# Mutations in a nanobody modelled against a Bacteroidota acyl carrier protein

A leucine near the C terminus of the target, an acyl carrier protein from Bacteroidota, lay at the heart of the binding site, surrounded by hydrophobic side chains of the starting nanobody. All structures and effects reported here came from a structural model and, though plausible, have not been verified by experiment.

Target sequence: MENFKKTFDKLLIDTLGISQEDIKFDVHFTNDLGADSLDLVELTIEFEKVFKITIPDKDVEQLQTIGDVESYLKKQVELCLKY

Starting nanobody: QVQLQESGGGLVQAGGSLRLSCAASGSISSIILSGWYRQAPGKEREFVAAIIFEDFIVYADSVKGRFTISRDNAKNTVYLQMNSLKPEDTAVYYCAVRVVENREYRYWGQGTQVTVSS

Computed backbone of the complex, before any changes:
């Protein structure tokens, strides 16, 4: 998938103020990056804008690592292609 | 609702090129997928290429490096540039669009025939 990783990483960098080197699959938003609840809401809003989706609150609660969000969004792309 | 008008199909020799176009009209401000699918005789419709969300581009493995999808937002038109065509690319090519307001539904064009002779 072209441009997915570029766009995904850019949103993390711009929203959380982190560097490219901080972006790893197992990195926890709160425990490793120190994101607070406002940071996480802002990040969710930016992903919803770019991916033109709505992420239910119950799903947001399960998205604890960068890898969790990446996998969730890739699933949304796959669903968009198949259905 | 969304209406799709395809053009650019035809007969071409192997190794040749064609450019397909799909103009979208109607409720188009919320498009989340613009893409191309194809169906060869006796086969199921298969994915070819799409632009998803802002600019995520996906190709089927069978067309990578040969086909290029692009979009002109001012004209609400998506293109499929098909280079190095093979007889195996012979199919009816369908434009498809998905919109935010009806994410469960994919709008389809009527299809355009692409025939690649050896």
């Amino acid at each position: 998938m072209e441009n997915f990783k570029k766009t995904f990483d850019k949103l993390l960098i711009d929203t959380l103020g982190i560097s490219q080197e901080d972006i790893k699959f197992d990195v926890h938003f709160t425990n490793d990056l120190g994101a607070d609840s406002l940071d996480l809401v802002e990040l969710t809003i930016e992903f919803e804008k770019v991916f033109k989706i709505t992420i239910p609150d119950k799903d947001v609660e399960q998205l604890q690592t960068i890898g969790d969000v990446e996998s969730y969004l890739k699933k949304q792309v796959e669903l968009c292609l198949k259905y | 609702q969304v209406q799709l008008q395809e053009s650019g199909g035809g007969l071409v020799q192997a190794g040749g090129s064609l450019r397909l176009s799909c103009a979208a009209s109607g409720s188009i401000s919320s498009i989340i997928l613009s893409g191309w699918y194809r169906q060869a005789p006796g086969k199921e419709r298969e994915f070819v290429a799409a632009i998803i969300f802002e600019d995520f581009i996906v190709y089927a493995d069978s067309v990578k490096g040969r086909f290029t999808i692009s979009r002109d937002n001012a004209k609400n038109t998506v293109y499929l540039q098909m280079n190095s065509l093979k007889p195996e690319d012979t199919a009816v090519y369908y434009c498809a669009v998905r919109v935010v307001e009806n994410r469960e539904y994919r709008y389809w064009g009527q299809g355009t025939q692409v025939t690649v002779s050896s």

Residues are numbered sequentially along each chain, not by an antibody scheme. The leucine, target L81, sat in a helix with V77 and C80 and was contacted by binder L33, F47, I52 and V58. The binder's CDR2 also reached the target's N terminus and the region around F51 and K52, while CDR3 arginines hydrogen-bonded to the target backbone. Each design mutated the binder and was compared with the parent sequence, the best obtained up to that point.

Design 1. S was changed to D at position 30 in CDR1, and R to I at position 98 in CDR3. S30 had no stable target contact, whereas R98 lay against target C80 and Y83 and hydrogen-bonded to their backbones. The pair was predicted to boost binding and was carried forward. D30 grazed target K52, I98 grazed target C80, and binder R106 gained a hydrogen bond to the C80 backbone. An acid near a lysine may have helped, and R106 may have partly replaced R98, but neither mutation was tested alone.

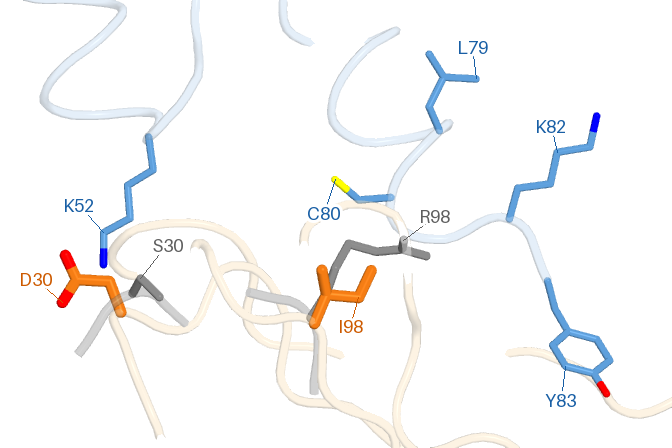
S to D at position 30 and R to I at position 98 near target K52, C80 and Y83, with old side chains in gray, new ones in orange and target residues in blue. The close-ups each come from a single predicted structure, whose polar contacts are dashed; the text counts only contacts that most of the models share.

Design 2. The mutation was L to Y at position 33, where the CDR1 leucine rested on target C80 and L81. It was predicted to diminish binding sharply, and the parent sequence was kept. No reliable pose emerged. A large ring with a polar tip probably fitted this hydrophobic spot less well than leucine.

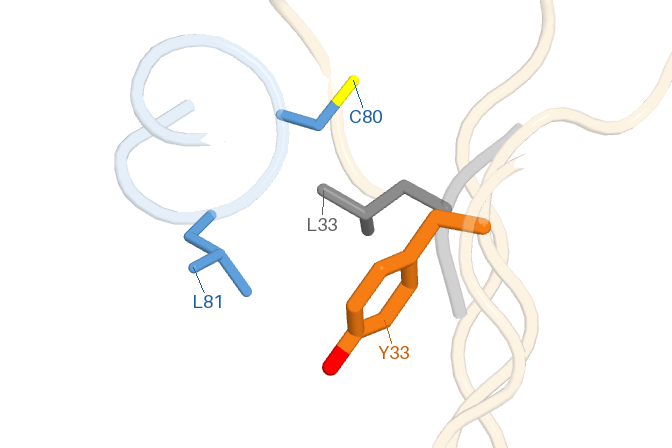
L to Y at position 33, beside target C80 and L81.

Design 3. E was changed to P at position 54 in CDR2, where the glutamate formed a salt bridge with target K52. This was predicted to be beneficial and gave the new parent sequence. P54 only brushed target V50, but its neighbors rearranged: binder I52 gained target V77 and C80, and binder F53 moved from target F51, I53 and V77 onto K52. Proline restricts the backbone and may have favored a loop shape worth more than the salt bridge.

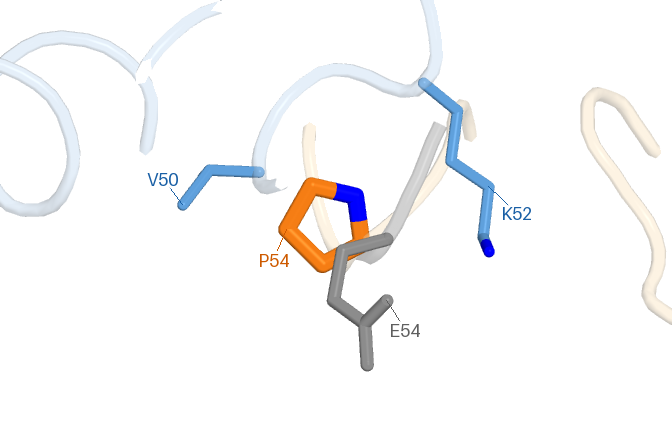
E to P at position 54, with target V50 and K52.

Design 4. L to P at position 33 was combined with Y to V at position 59 in CDR2. L33 contacted target C80 and L81, while Y59 lightly touched target E2. The combination was predicted to be deleterious and was dropped. The nanobody adopted a different pose, in which P33 had no lasting contact and V59 grazed target K82. Loss of the leucine's hydrophobic fit was a plausible cause, although the two effects could not be separated.

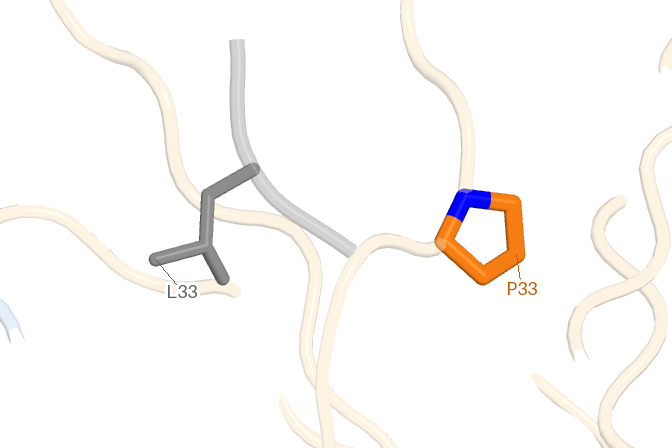
L to P at position 33, with no target residue near enough to be drawn.

Design 5. I was changed to L at position 52, a CDR2 residue seated against target V77, C80 and L81. The exchange was predicted to diminish binding, so isoleucine stayed. L52 touched the same three residues, but binder F56 lost target V77. Moving the side-chain branch outward may have crowded the phenylalanine in this version of the loop.

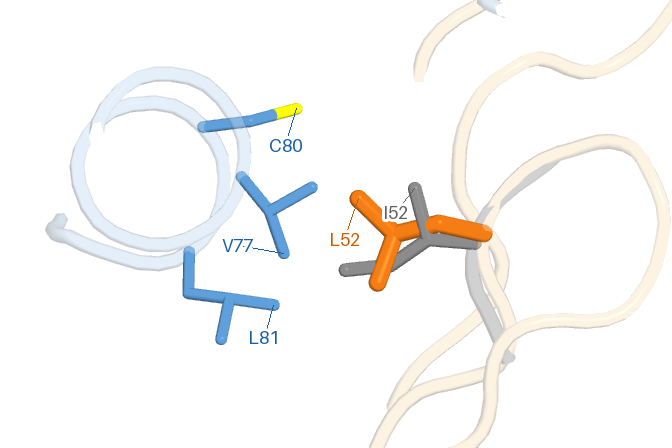
I to L at position 52, facing target V77, C80 and L81.

Design 6. Two CDR2 mutations were made, F to P at position 56 and I to T at position 57. F56 contacted target M1, N3, F4, T7, F51 and V77, and I57 lay along target E2, sharing a backbone-to-backbone hydrogen bond with it. Together they were predicted to be strongly deleterious and were not retained. The complex could not be modelled with confidence. Proline may have distorted the backbone that paired with the target's N terminus, though threonine could also have contributed.

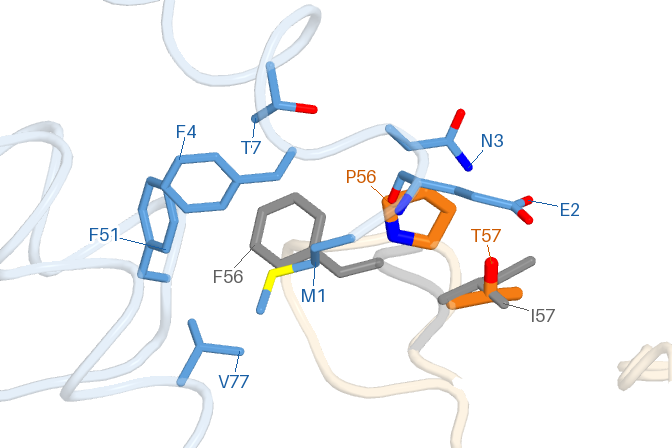
F to P at position 56 and I to T at position 57, overlaid on the parent pose with target M1, E2, N3, F4 and F51.

Design 7. P was changed to K at position 54, where the proline was in slight contact with target V50. Lysine was predicted to diminish binding, and proline remained. K54 brushed V50 too, but the rearrangement of design 3 was reversed: binder F53 returned to target F51, I53 and V77, and binder I52 lost target V77 and C80. That residues of opposite charge gave the same arrangement suggested that proline's advantage lay in loop shape.

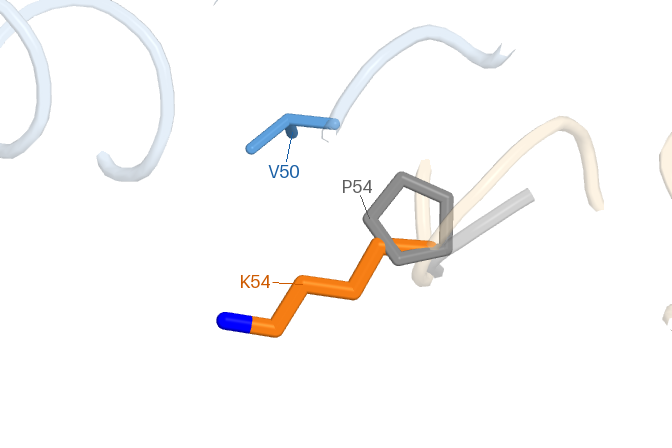
P to K at position 54, next to target V50.

Design 8. The mutation was V to Y at position 58, a CDR2 valine touching target M1 and L81. It was predicted to be deleterious and was set aside. Y58 kept both contacts and added target E78, but binder I52 lost target C80, and binder R45 and R106 lost interactions with target Y83. The larger ring probably nudged the binder away from the target's C terminus.

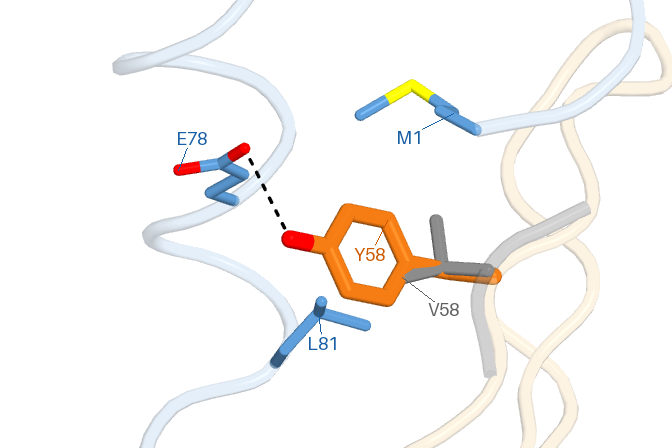
V to Y at position 58, among target M1, E78 and L81.

Design 9. F to Y at position 53 was paired with Y to W at position 59. F53 lay against target K52, and Y59 grazed target E2. The pair was predicted to be neutral, leaving the parent sequence in place. Y53 stayed on K52, and W59 made fuller contact with E2. Both target residues are charged and probably exposed, which may have left room for larger rings without rewarding them.

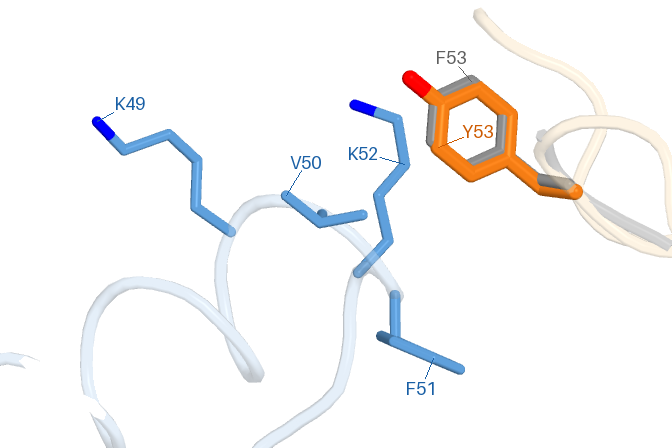
F to Y at position 53, near target K49, V50, F51 and K52.

Design 10. F was changed to Y at both positions 53 and 56. F53 contacted target K52, while F56 was surrounded by target M1, N3, F4, T7, F51 and V77. This design was predicted to diminish binding greatly and was discarded. It gave no dependable pose. Because Y53 had been tolerated in design 9, albeit alongside another mutation, Y56 was the likelier cause: its added hydroxyl may have found no room in a largely hydrophobic pocket.

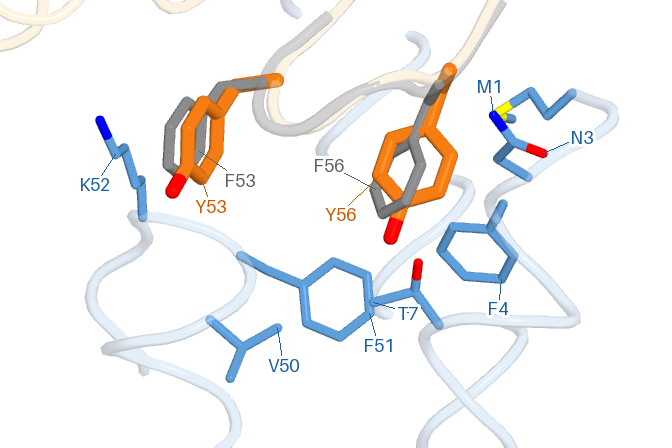
F to Y at positions 53 and 56, with target M1, F4, T7, F51 and K52.

Design 11. The same phenylalanines, one on target K52 and the other in the pocket by target F4 and F51, were changed from F to P at position 53 and F to V at position 56. The result was predicted to be beneficial and became the parent sequence. P53 retained target K52, and V56 touched only target M1 and F4. Binder P54 now settled onto target T7, V50 and F51, although binder I52 lost target V77. The smaller residues and consecutive prolines may jointly have let a stiffer loop sit closer, with P54 taking over part of the surface that F56 had covered.

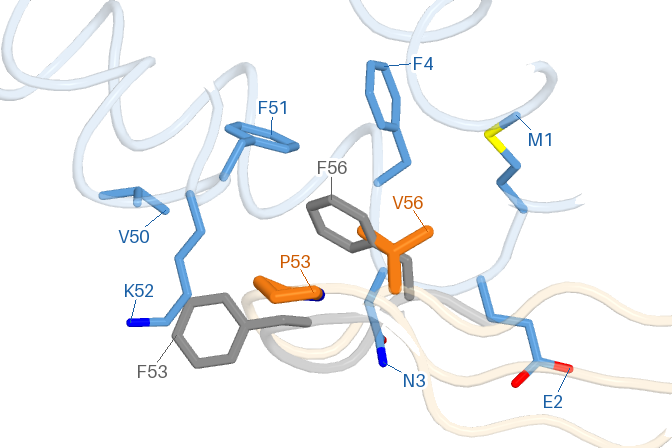
F to P at position 53 and F to V at position 56, with target M1, F4, F51 and K52.

Design 12. I to L at position 31 in CDR1 accompanied V to T at position 56. I31 skimmed target K52, and V56 rested on target M1 and F4. These mutations were predicted to leave binding essentially unchanged and were not adopted. L31 skimmed K52 likewise, and T56 lightly touched target M1, E2 and F4. Binder Y59 gained target E2, while binder I32 lost target K52. Both replacements roughly preserved size, which probably explained the tolerance.

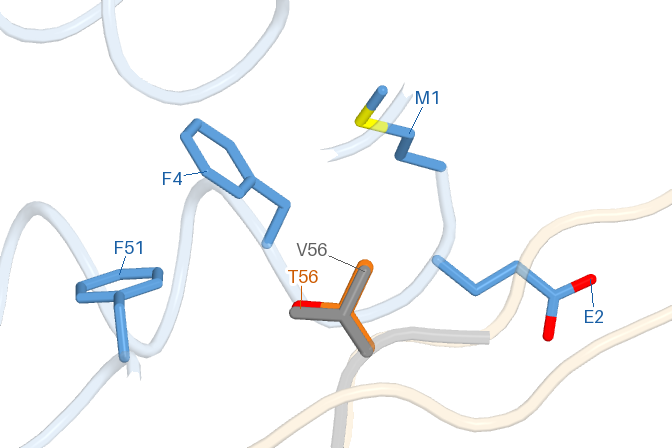
V to T at position 56, near target M1, E2, F4 and F51.

Design 13. D was changed to G at position 55 in CDR2, and R to K at position 106 in CDR3. D55 made a backbone hydrogen bond to target N3, and R106 hydrogen-bonded to the backbones of target C80 and K82 while lying against Y83. The pair was predicted to be severely deleterious, and the parent sequence stood. No pose could be assigned with confidence. Glycine may have loosened the loop, and lysine bridges backbone carbonyls less readily than arginine; either could have been responsible.

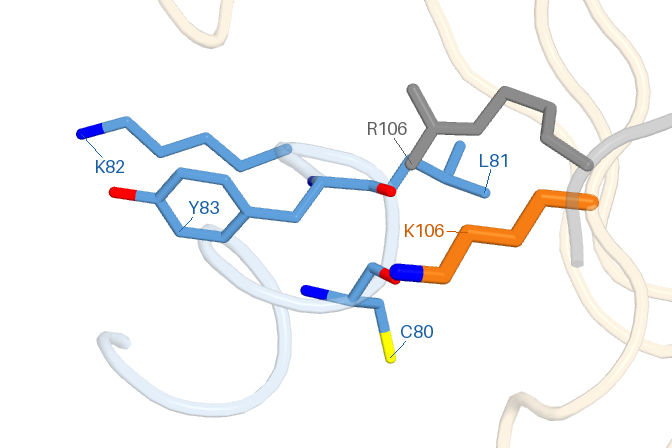
R to K at position 106, beside target C80, L81, K82 and Y83.

Design 14. I to L at position 52 was tried again, now with P53 and V56 in the binder and the isoleucine touching target C80 and L81. Here it was predicted to boost binding and was kept. L52 held both contacts and recovered target V77. With F56 gone, leucine could presumably reach V77 without displacing a neighbor, which would explain the contrast with design 5.

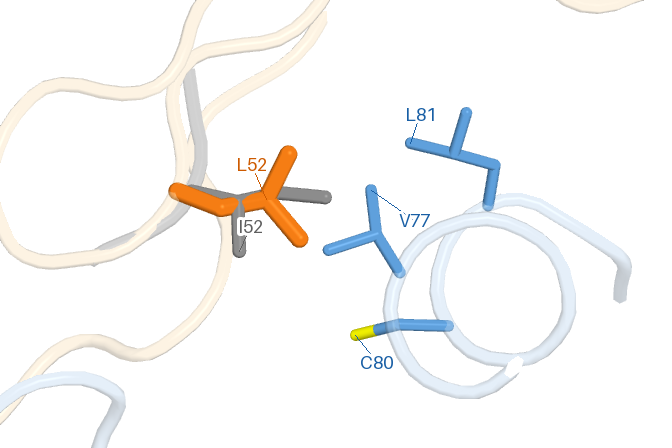
I to L at position 52, against target V77, C80 and L81.

Design 15. The mutations were I to W at position 57 and I to Y at position 98. I57 contacted target E2 and paired with its backbone, while I98 grazed target C80. They were predicted to diminish binding substantially, and both isoleucines were retained. The model found no trustworthy pose. Either ring may have been too bulky, with W57 possibly disturbing the backbone pairing.

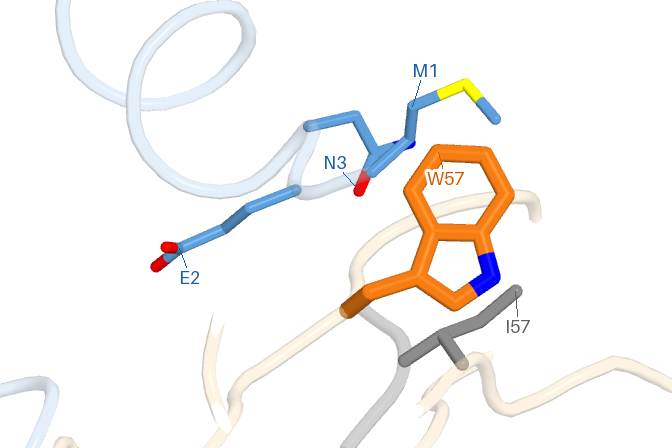
I to W at position 57, alongside target M1, E2 and N3.

Design 16. I was changed to K at position 32, where the CDR1 isoleucine leaned on target K52. The mutation was predicted to be highly deleterious and was rejected. The pose became uncertain, probably because a hydrophobic contact was exchanged for a positive charge beside the target's lysine.

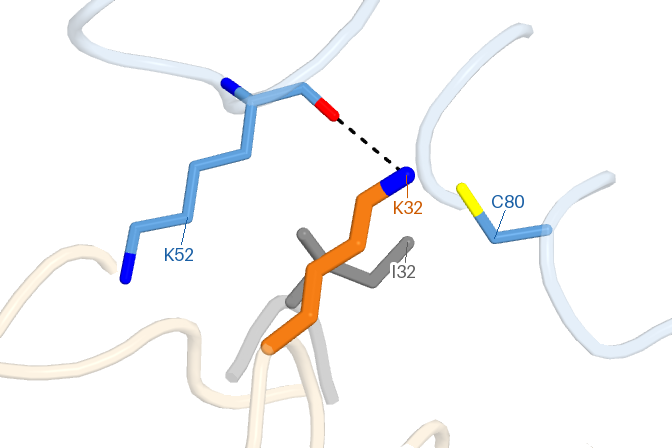
I to K at position 32, near target K52 and C80.

Design 14 was the best overall, with a confidently modelled interface and far better predicted binding than the starting nanobody. It carried D30, L52, P53, P54, V56 and I98, and in its final model D30 formed a salt bridge with target K52.

Final nanobody: QVQLQESGGGLVQAGGSLRLSCAASGSISDIILSGWYRQAPGKEREFVAAILPPDVIVYADSVKGRFTISRDNAKNTVYLQMNSLKPEDTAVYYCAVIVVENREYRYWGQGTQVTVSS

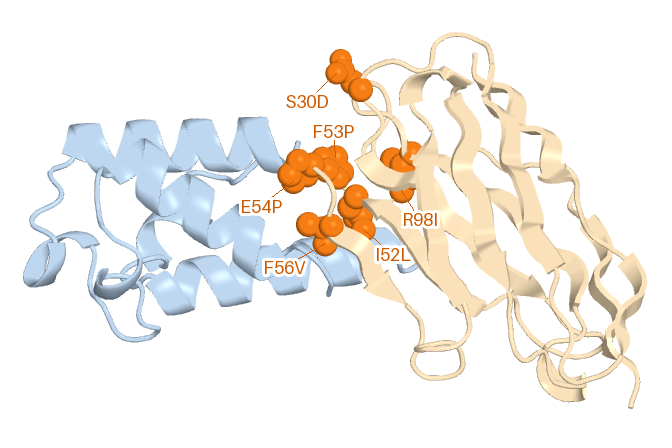
The whole final complex, with the target in pale blue, the binder in pale orange and side chains that differ from the start as orange spheres.

Against this target, the predictions favored medium-sized aliphatic side chains on the helix bearing V77, C80 and L81: binder L33, V58 and L52, the last only once positions 53 and 56 were smaller. In CDR2 they favored a compact loop, with prolines at 53 and 54 against target F51 and its neighbors and a small residue at 56 by target F4. The best models kept backbone hydrogen bonds from binder D55 and I57 to target N3 and E2, and from binder Y37, R45 and R106 to the target's C-terminal residues. Near target K52, they paired an acid at binder position 30 with a hydrophobic residue at 32. The predictions argued against a positive charge at 32, tyrosine at 33, 58 and probably 56, and replacing the proline at 54 with a long charged residue.